# Reading an antibody's interface with SUMO, side chain by side chain

On one face of the small ubiquitin-related modifier (SUMO), a stretch of beta sheet lies beside a short helix and loops rich in glutamate. This is the surface covered by our binder, an antibody Fv with a heavy chain (HC) and a light chain (LC). Every structure and binding outcome here comes from computation rather than experiment.

Target: MSDTEAKPSTEDLGDKKEGEYIKLKVIGQDSSEIHFKVKMTTHLKKLKESYCQRQGVPMNSLRFLFEGQRITDNHTPKELGMEEEDVIEVYQEQTGGHSRI

Starting binder: VH: EVQLLESGGGLVQPGGSLRLSCAASGFNFGFRSMSWVRQAPGKGLEWVSSITGLQGDTYYADSVKGRFTISRDNSKNTLYLQMNSLRAEDTAVYYCARLRLLGKSLDYAFDVWGQGTTVTVSS VL: QAVLTQPASLSASPGASASLTCTLRSGFNVGNYIIYWYQQKPGSPPQYLLRYKSDSYKQQGSGVPSRFSGSKDASANAGILLISGLQSEDEADYYCMIWLGYAAVFGGGTKLTVL

In silico complex, binder last:
């Protein structure tokens, strides 16, 4: 059961606008989407870990990009200027090679 | 609040030059791809040029290649369009627009637009 | 020769529905393209409404009412913007767009009149 993503009891007050939380769309190479609700100030490490766990791969096997910039573990949505419904693209790590579509 | 404000339009003779500016605020300008889109009087929208945020790659409509140069200064949050060898058919309102990735690959929309700046090319 | 063709005008009554078409030129299959829609009111810049590729690949712009929706008519090779429950504020020019590589290509626009 989702603990960090699903906090409906705190959001049931109706006036708690998501100024602190945004929804991010993580899109894999197979075009599948997993959606995450994260605080603007939270390190994106947990998002990366959760995605890798769901895919059954090690943390260091994937690279996560926002508008072409690699997302490090310590980046926050606020630092990257992310907005509601922004997209994170996921690719396999590659060393010097160029991925062809 | 995300805002785009164009400036630099005016009246210019054929063969002349103008430089348009677009001041951006309220978002991380340096990571976002940006475009110029124009609209001739009484006509539809025409894409002019785009520049990517991180890599700075540029793309142009065939109608402006070799005459127009898109550029950006991320330290000033400003997008530019240098327009040279202007022609009467370049007369239009020029909009600055932000591109937002909505999905995988090249799934972008122009999600924020400025109010536009008017360029008139006339003798 | 235009890649995207839109009728120049369309009229509909308040409360009714309008179906705005965006037809791709022969040689383009509408099933392969994401169709983007923009609204432009007089004196204002365009605003992004929505884009549609399929029912499983669609997106509504922020603040865009649910009475705006996208679809496709494969037999007509066309994208469709449906506006239901028409209101007077829906009177505007509507543009469709696709990406051809890195180039955005717009249709000529449809002026929707609500009377």
């Amino acid at each position: 059961m989702s603990d960090t993503e699903a906090k409906p009891s705190t959001e049931d007050l109706g006036d708690k606008k998501e100024g602190e939380y945004i929804k991010l769309k993580v899109i894999g190479q197979d075009s599948s989407e997993i959606h995450f609700k994260v605080k603007m100030t939270t390190h994106l490490k947990k998002l990366k870990e959760s995605y890798c766990q769901r895919q059954g791969v090690p943390m260091n096997s994937l690279r996560f990009l926002f508008e072409g910039q690699r997302i490090t573990d310590n980046h926050t949505p606020k630092e990257l200027g992310m907005e509601e419904e922004d997209v994170i693209e996921v690719y396999q790590e590659q060393t010097g090679g160029h991925s062809r579509i | 609040e995300v805002q785009l404000l164009e400036s630099g339009g005016g009246l210019v003779q054929p063969g002349g030059s103008l430089r348009l500016s677009c001041a951006a605020s309220g978002f991380n300008f340096g990571f976002r791809s940006m475009s110029w889109v124009r609209q001739a009087p009484g006509k539809g929208l025409e894409w002019v040029s785009s520049i990517t945020g991180l890599q700075g790659d540029t793309y142009y409509a065939d109608s402006v290649k070799g005459r127009f140069t898109i550029s950006r200064d991320n330290s000033k949050n400003t997008l530019y369009l240098q327009m040279n060898s202007l022609r009467a058919e370049d007369t239009a309102v020029y909009y600055c627009a932000r591109l937002r990735l909505l999905g995988k690959s090249l799934d972008y929309a122009f999600d924020v637009w400025g109010q536009g700046t008017t360029v008139t090319v006339s003798s | 020769q235009a890649v995207l063709t839109q009728p120049a005008s369309l009229s509909a009554s308040p409360g009714a529905s309008a179906s705005l078409t965006c037809t791709l030129r022969s040689g383009f299959n509408v099933g392969n393209y994401i169709i983007y829609w923009y609204q432009q009111k007089p004196g204002s810049p365009p605003q992004y409404l929505l884009r549609y590729k399929s029912d499983s690949y669609k997106q509504q712009g922020s603040g865009v009412p649910s009475r705006f929706s996208g679809s496709k008519d494969a037999s007509a090779n066309a994208g469709i913007l449906l506006i239901s429950g028409l209101q007077s504020e829906d009177e505007a020019d509507y543009y469709c767009m696709i990406w051809l590589g890195y180039a955005a290509v717009f249709g000529g626009g449809t002026k929707l009149t609500v009377l």

Numbering is sequential along each chain and follows no antibody scheme. Each mutant is made from the best design so far, called the template, and only changes that improve on it are carried forward.

## HC R32H

Q: Is binding to SUMO lower or higher after HC R32H?

A: Much lower, by prediction. HC Arg32, in CDR-H1, forms salt bridges with target Glu67, Glu83 and Asp86, hydrogen-bonds to the Gly81 backbone and rests against Phe66. Histidine is shorter and mostly neutral, so it probably cannot serve this acidic cluster, and the mutant has no reliably modelled binding position.

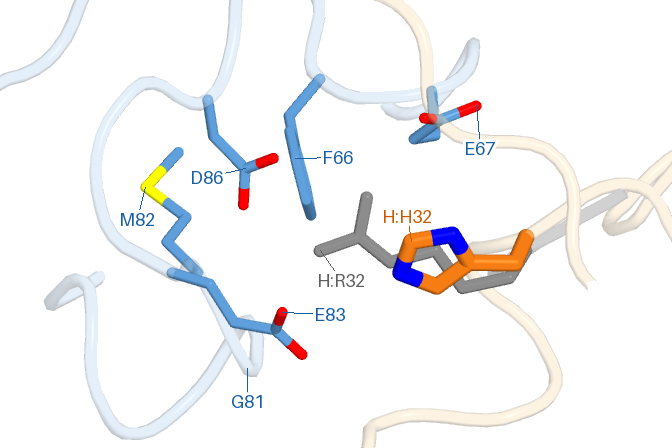
HC R32H laid onto the template's pose, with the old side chain gray, the new one orange and target residues, including Glu67, Glu83 and Asp86, blue. Here and below, any dashes link polar atoms that lie close in one sampled model; a bond that most other predictions lack is treated as absent in the text.

## HC L101F

Q: Would HC L101F count as an affinity-maturing change?

A: No, it erodes predicted affinity. Leucine and phenylalanine at this CDR-H3 position both lie against target Val87 and Glu89, so the contacts alone do not explain the loss. The rigid ring may fit that strand less comfortably.

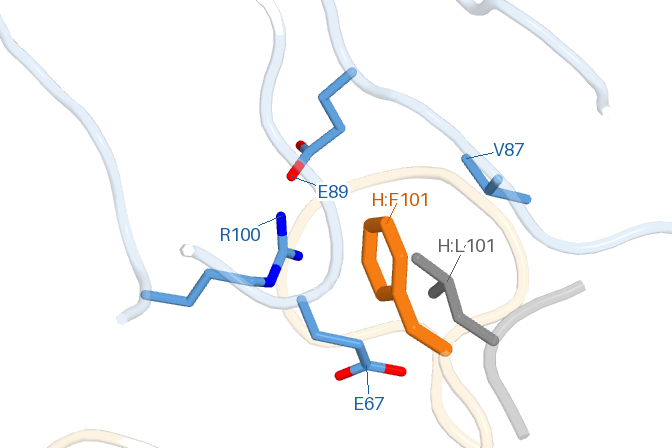
HC L101F beside target Glu67, Val87, Glu89 and Arg100.

## HC K104F

Q: What happens to affinity when HC K104F is introduced?

A: Predicted affinity rises, and this mutant becomes the template. In CDR-H3, HC Lys104 meets only target Ile27, whereas phenylalanine also covers Gly28, Gln29, Glu89 and Tyr91. A broad, nonpolar ring plausibly suits this part of the sheet better than a flexible, charged chain. The gain comes even though HC Leu54 loses contact with target Gly68.

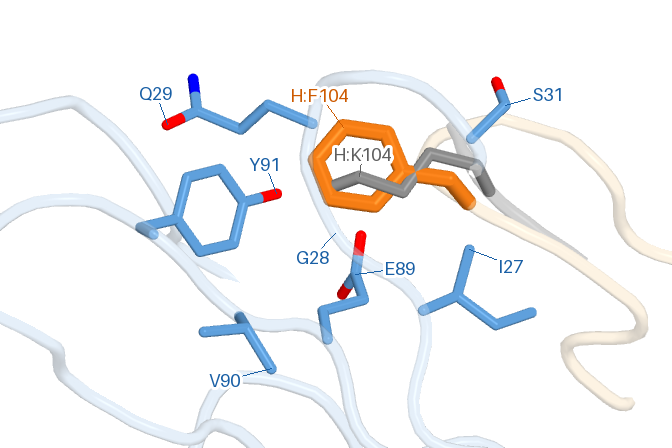
HC K104F among target Ile27, Gly28, Gln29, Glu89 and Tyr91.

## LC Y102H

Q: Is the LC Y102H mutant a poorer binder than the template?

A: No, it is predicted to be about equivalent. LC Tyr102, in CDR-L3, leans on Arg100 and Ile101 at the target's C-terminal end, while histidine makes no lasting contact. Meanwhile, HC Asn28 settles against target Gly81. Either the tail contacts matter little or the new contact offsets them.

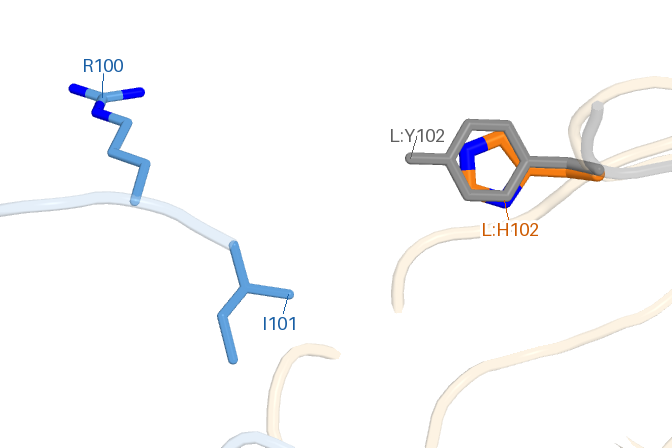
LC Y102H with target Arg100 and Ile101.

## HC F31Y

Q: Is binding lower or higher after HC F31Y?

A: Neither; computed binding is essentially the same. HC Phe31, in CDR-H1, sits against target Gln69 and Leu80. Tyrosine keeps both, reaches Phe66 and hydrogen-bonds to Gln69. That bond may only repay the cost of taking polar groups out of water.

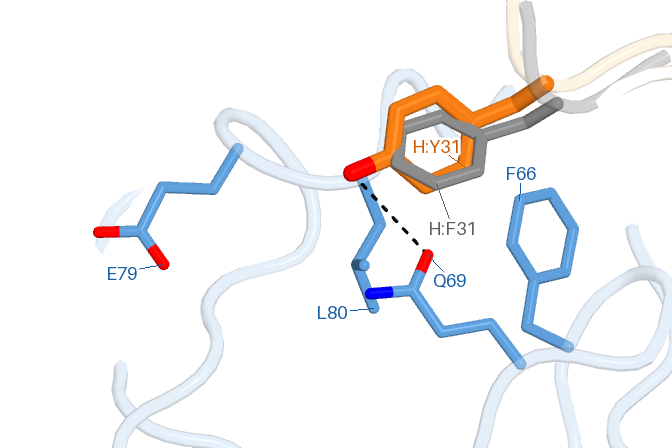
HC F31Y near target Phe66, Gln69 and Leu80.

## HC L101F, with HC Phe104 in place

Q: Would HC L101F mature affinity in the current template?

A: No, it sharply erodes predicted affinity. The ring again keeps leucine's contacts with target Val87 and Glu89. This time, however, HC Arg100 loses its salt bridge to target Glu83, and HC Ser105 loses its backbone hydrogen bond to target Glu89. The extra bulk seems to unsettle the surrounding loop.

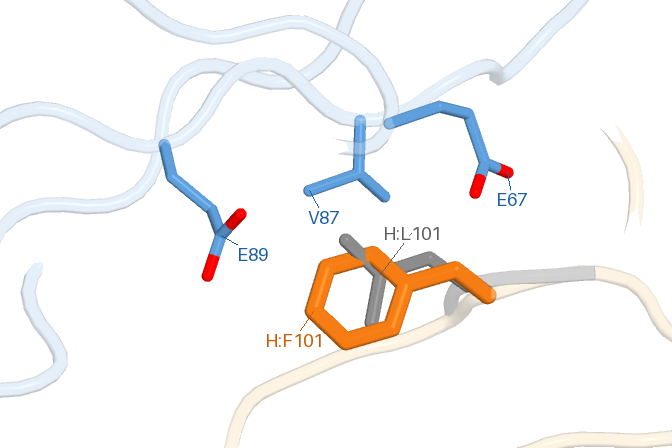
HC L101F with target Glu67, Val87 and Glu89.

## HC F31T

Q: What does HC F31T do to affinity?

A: Modelled affinity holds steady. Where phenylalanine presses on target Gln69 and Leu80, the smaller threonine just grazes them, along with Phe66 and Glu67. HC Asn28 gains contact with target Gly81, which may compensate. An aromatic ring appears dispensable here.

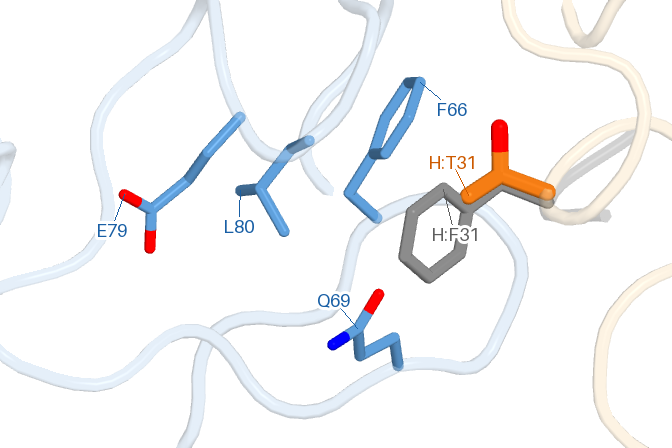
HC F31T beside target Phe66, Gln69 and Leu80.

## HC S105G

Q: Does HC S105G make a poorer binder than the template?

A: No, it makes a better predicted binder, and the change joins HC K104F in the template. Serine and glycine both form a backbone hydrogen bond to target Glu89, so the contacts leave the gain unexplained. Glycine allows backbone angles that other residues resist, which might let CDR-H3 sit with less strain.

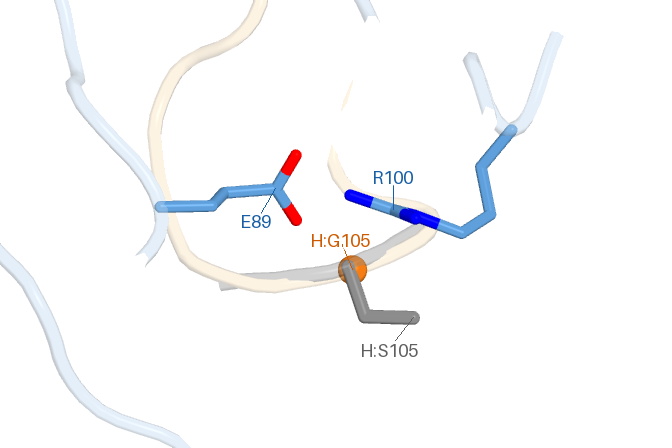
HC S105G with target Glu89 and Arg100.

## HC R32I

Q: Does binding end up lower or higher with HC R32I?

A: Far lower, the prediction says. Isoleucine has neither the charge for arginine's salt bridges to target Glu67, Glu83 and Asp86 nor a side-chain donor for the Gly81 backbone. No convincing arrangement of the complex emerges.

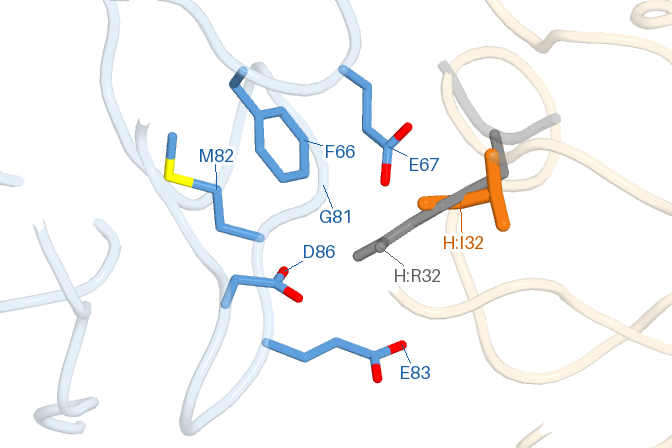
HC R32I among target Glu67, Gly81, Glu83 and Asp86.

## HC R100G

Q: Is HC R100G an affinity-maturing change?

A: No, expected affinity drops steeply. HC Arg100, in CDR-H3, pairs with target Glu83 and Asp86 and hydrogen-bonds to the Glu84 backbone. With glycine, the binder can no longer be placed with confidence, probably because it loses a charged anchor and perhaps because the loop loosens too.

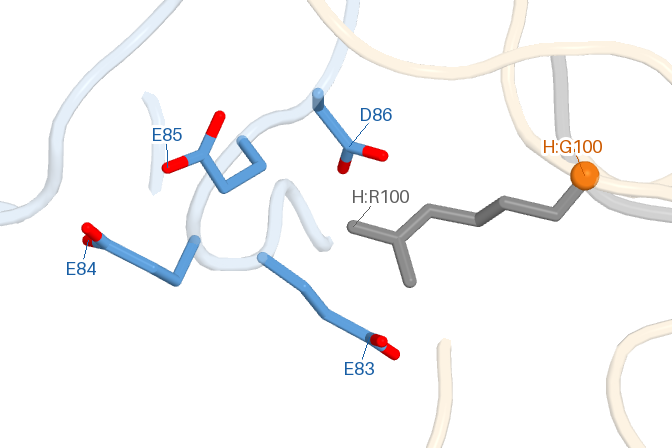
HC R100G laid onto the template's pose, beside target Glu83, Glu84, Glu85 and Asp86.

## HC R32K

Q: How does affinity respond to HC R32K?

A: Predicted affinity falls a long way. Lysine preserves the salt bridges to target Glu67 and Asp86 but loses Glu83 and the hydrogen bond to Gly81. Positive charge alone seems insufficient: arginine's flat guanidinium group can span partners that lysine's compact amine cannot.

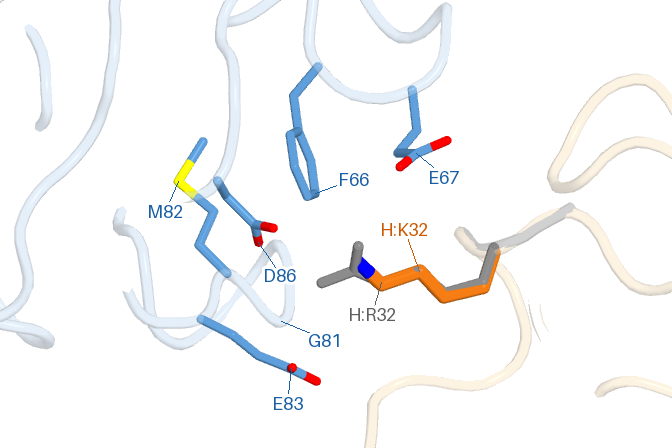
HC R32K with target Glu67, Gly81, Glu83 and Asp86.

## HC Y59H

Q: Is the HC Y59H mutant a poorer binder than the template?

A: No, the two are computed to bind about equally. HC Tyr59, in CDR-H2, rests on target Ile101, which histidine only brushes. As with LC Y102H, loosening a contact with the target's tail appears to cost little.

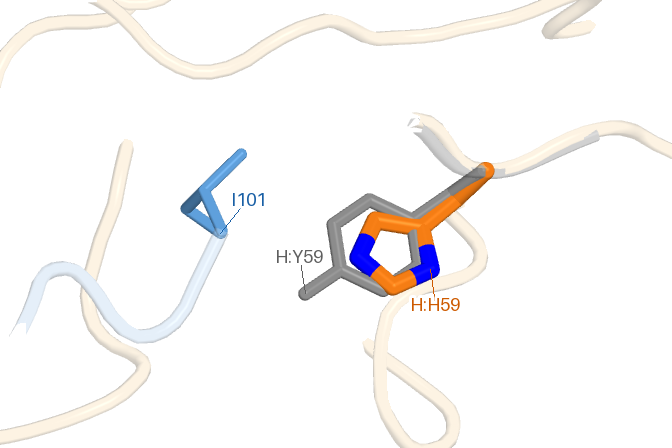
HC Y59H next to target Ile101.

## HC R32L

Q: Is binding lower or higher after HC R32L?

A: Predicted binding is much lower, with no dependable model of the complex. Leucine puts a hydrocarbon where arginine engages target Glu67, Gly81, Glu83 and Asp86. It branches differently from isoleucine yet also fares badly, which points to the missing polar interactions.

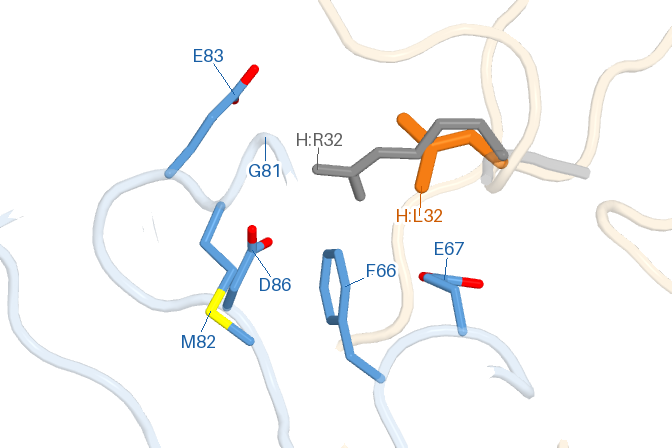
HC R32L among target Glu67, Gly81, Glu83 and Asp86.

## LC K58N

Q: Would LC K58N be considered affinity-maturing?

A: No, modelled affinity stays flat. Neither lysine nor asparagine at this CDR-L2 position keeps in steady touch with the target, so there is presumably little to gain or lose.

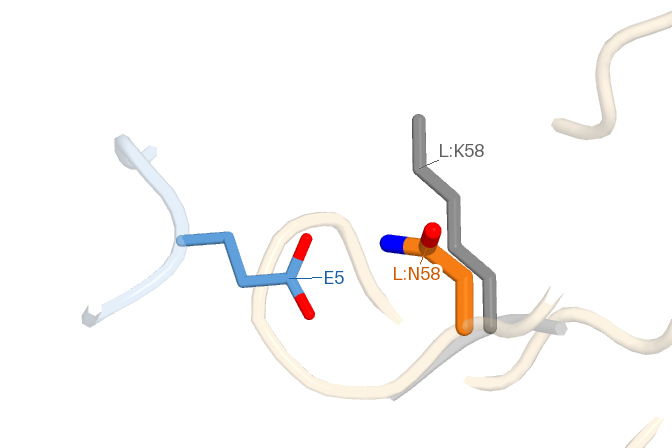
LC K58N shown with target Glu5.

## HC R32D

Q: What happens to affinity with HC R32D?

A: Computed affinity falls drastically, and where the binder sits becomes uncertain. Aspartate replaces arginine's positive charge with a negative one, likely turning attraction to target Glu67, Glu83 and Asp86 into repulsion.

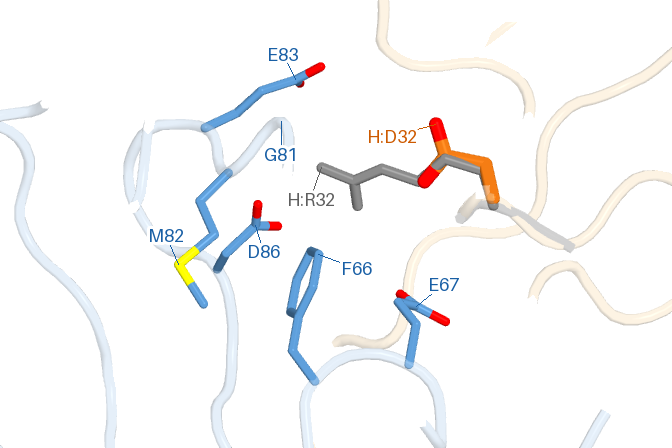
HC R32D laid onto the template's pose, near target Glu67, Glu83 and Asp86.

## HC N28V/F31M

Q: Is the HC N28V/F31M mutant a poorer binder than the template?

A: No, it is predicted to bind better, and both CDR-H1 changes are kept. HC Asn28 only skims target Glu79, Leu80 and Gly81, whereas valine sits against Gly81. HC Met31 retains phenylalanine's contacts with target Gln69 and Leu80 and adds Phe66. A compact valine and a flexible methionine may fit this patch more closely, but neither is tested alone, so the credit belongs to the pair.

The gain comes despite losses at the tail: HC Leu106 and LC Tyr102 let go of target Arg100, and HC Tyr108 leaves target Ile101.

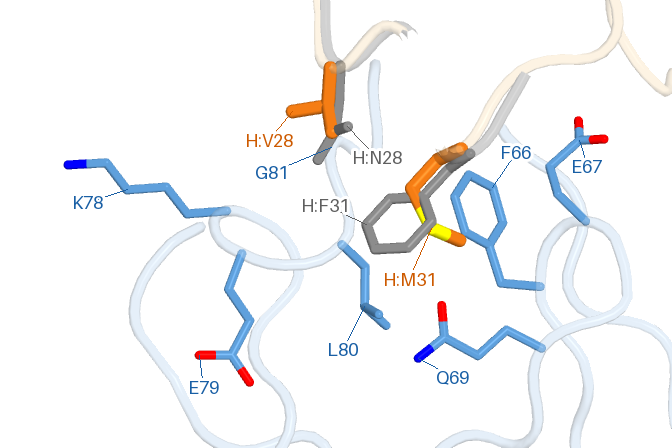
HC N28V/F31M beside target Phe66, Gln69, Glu79, Leu80 and Gly81.

## The resulting design

The best design carries HC N28V/F31M/K104F/S105G. It is predicted to bind far better than the starting binder, and its interface is modelled with confidence.

Final binder: VH: EVQLLESGGGLVQPGGSLRLSCAASGFVFGMRSMSWVRQAPGKGLEWVSSITGLQGDTYYADSVKGRFTISRDNSKNTLYLQMNSLRAEDTAVYYCARLRLLGFGLDYAFDVWGQGTTVTVSS VL: QAVLTQPASLSASPGASASLTCTLRSGFNVGNYIIYWYQQKPGSPPQYLLRYKSDSYKQQGSGVPSRFSGSKDASANAGILLISGLQSEDEADYYCMIWLGYAAVFGGGTKLTVL

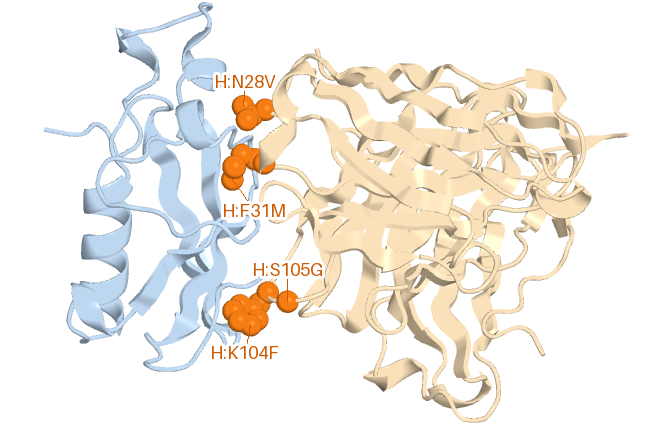
The whole final complex, with the target pale blue, the binder pale orange and side chains that differ from the start as orange spheres.

## What SUMO wants from a binder

Above all, the predictions favor arginines facing the acidic loops. HC Arg32 and HC Arg100 converge on target Glu83 and Asp86, and every replacement tried is very costly, even lysine at HC position 32. HC Arg98 also pairs with target Glu83, though no mutant tests it.

On the sheet, they favor nonpolar side chains sized to the site: phenylalanine at HC position 104, across target Ile27 and Tyr91, and leucine at HC position 101, against target Val87. Glycine is preferred to serine at HC position 105, where the backbone does the bonding. Near the helix, HC Val28 and Met31 are favored together, although HC position 31 also tolerates phenylalanine, tyrosine and threonine.

Contacts with the target's tail seem to count for little. The changes to avoid, on these predictions, are giving up either tested arginine and putting phenylalanine's bulk at HC position 101.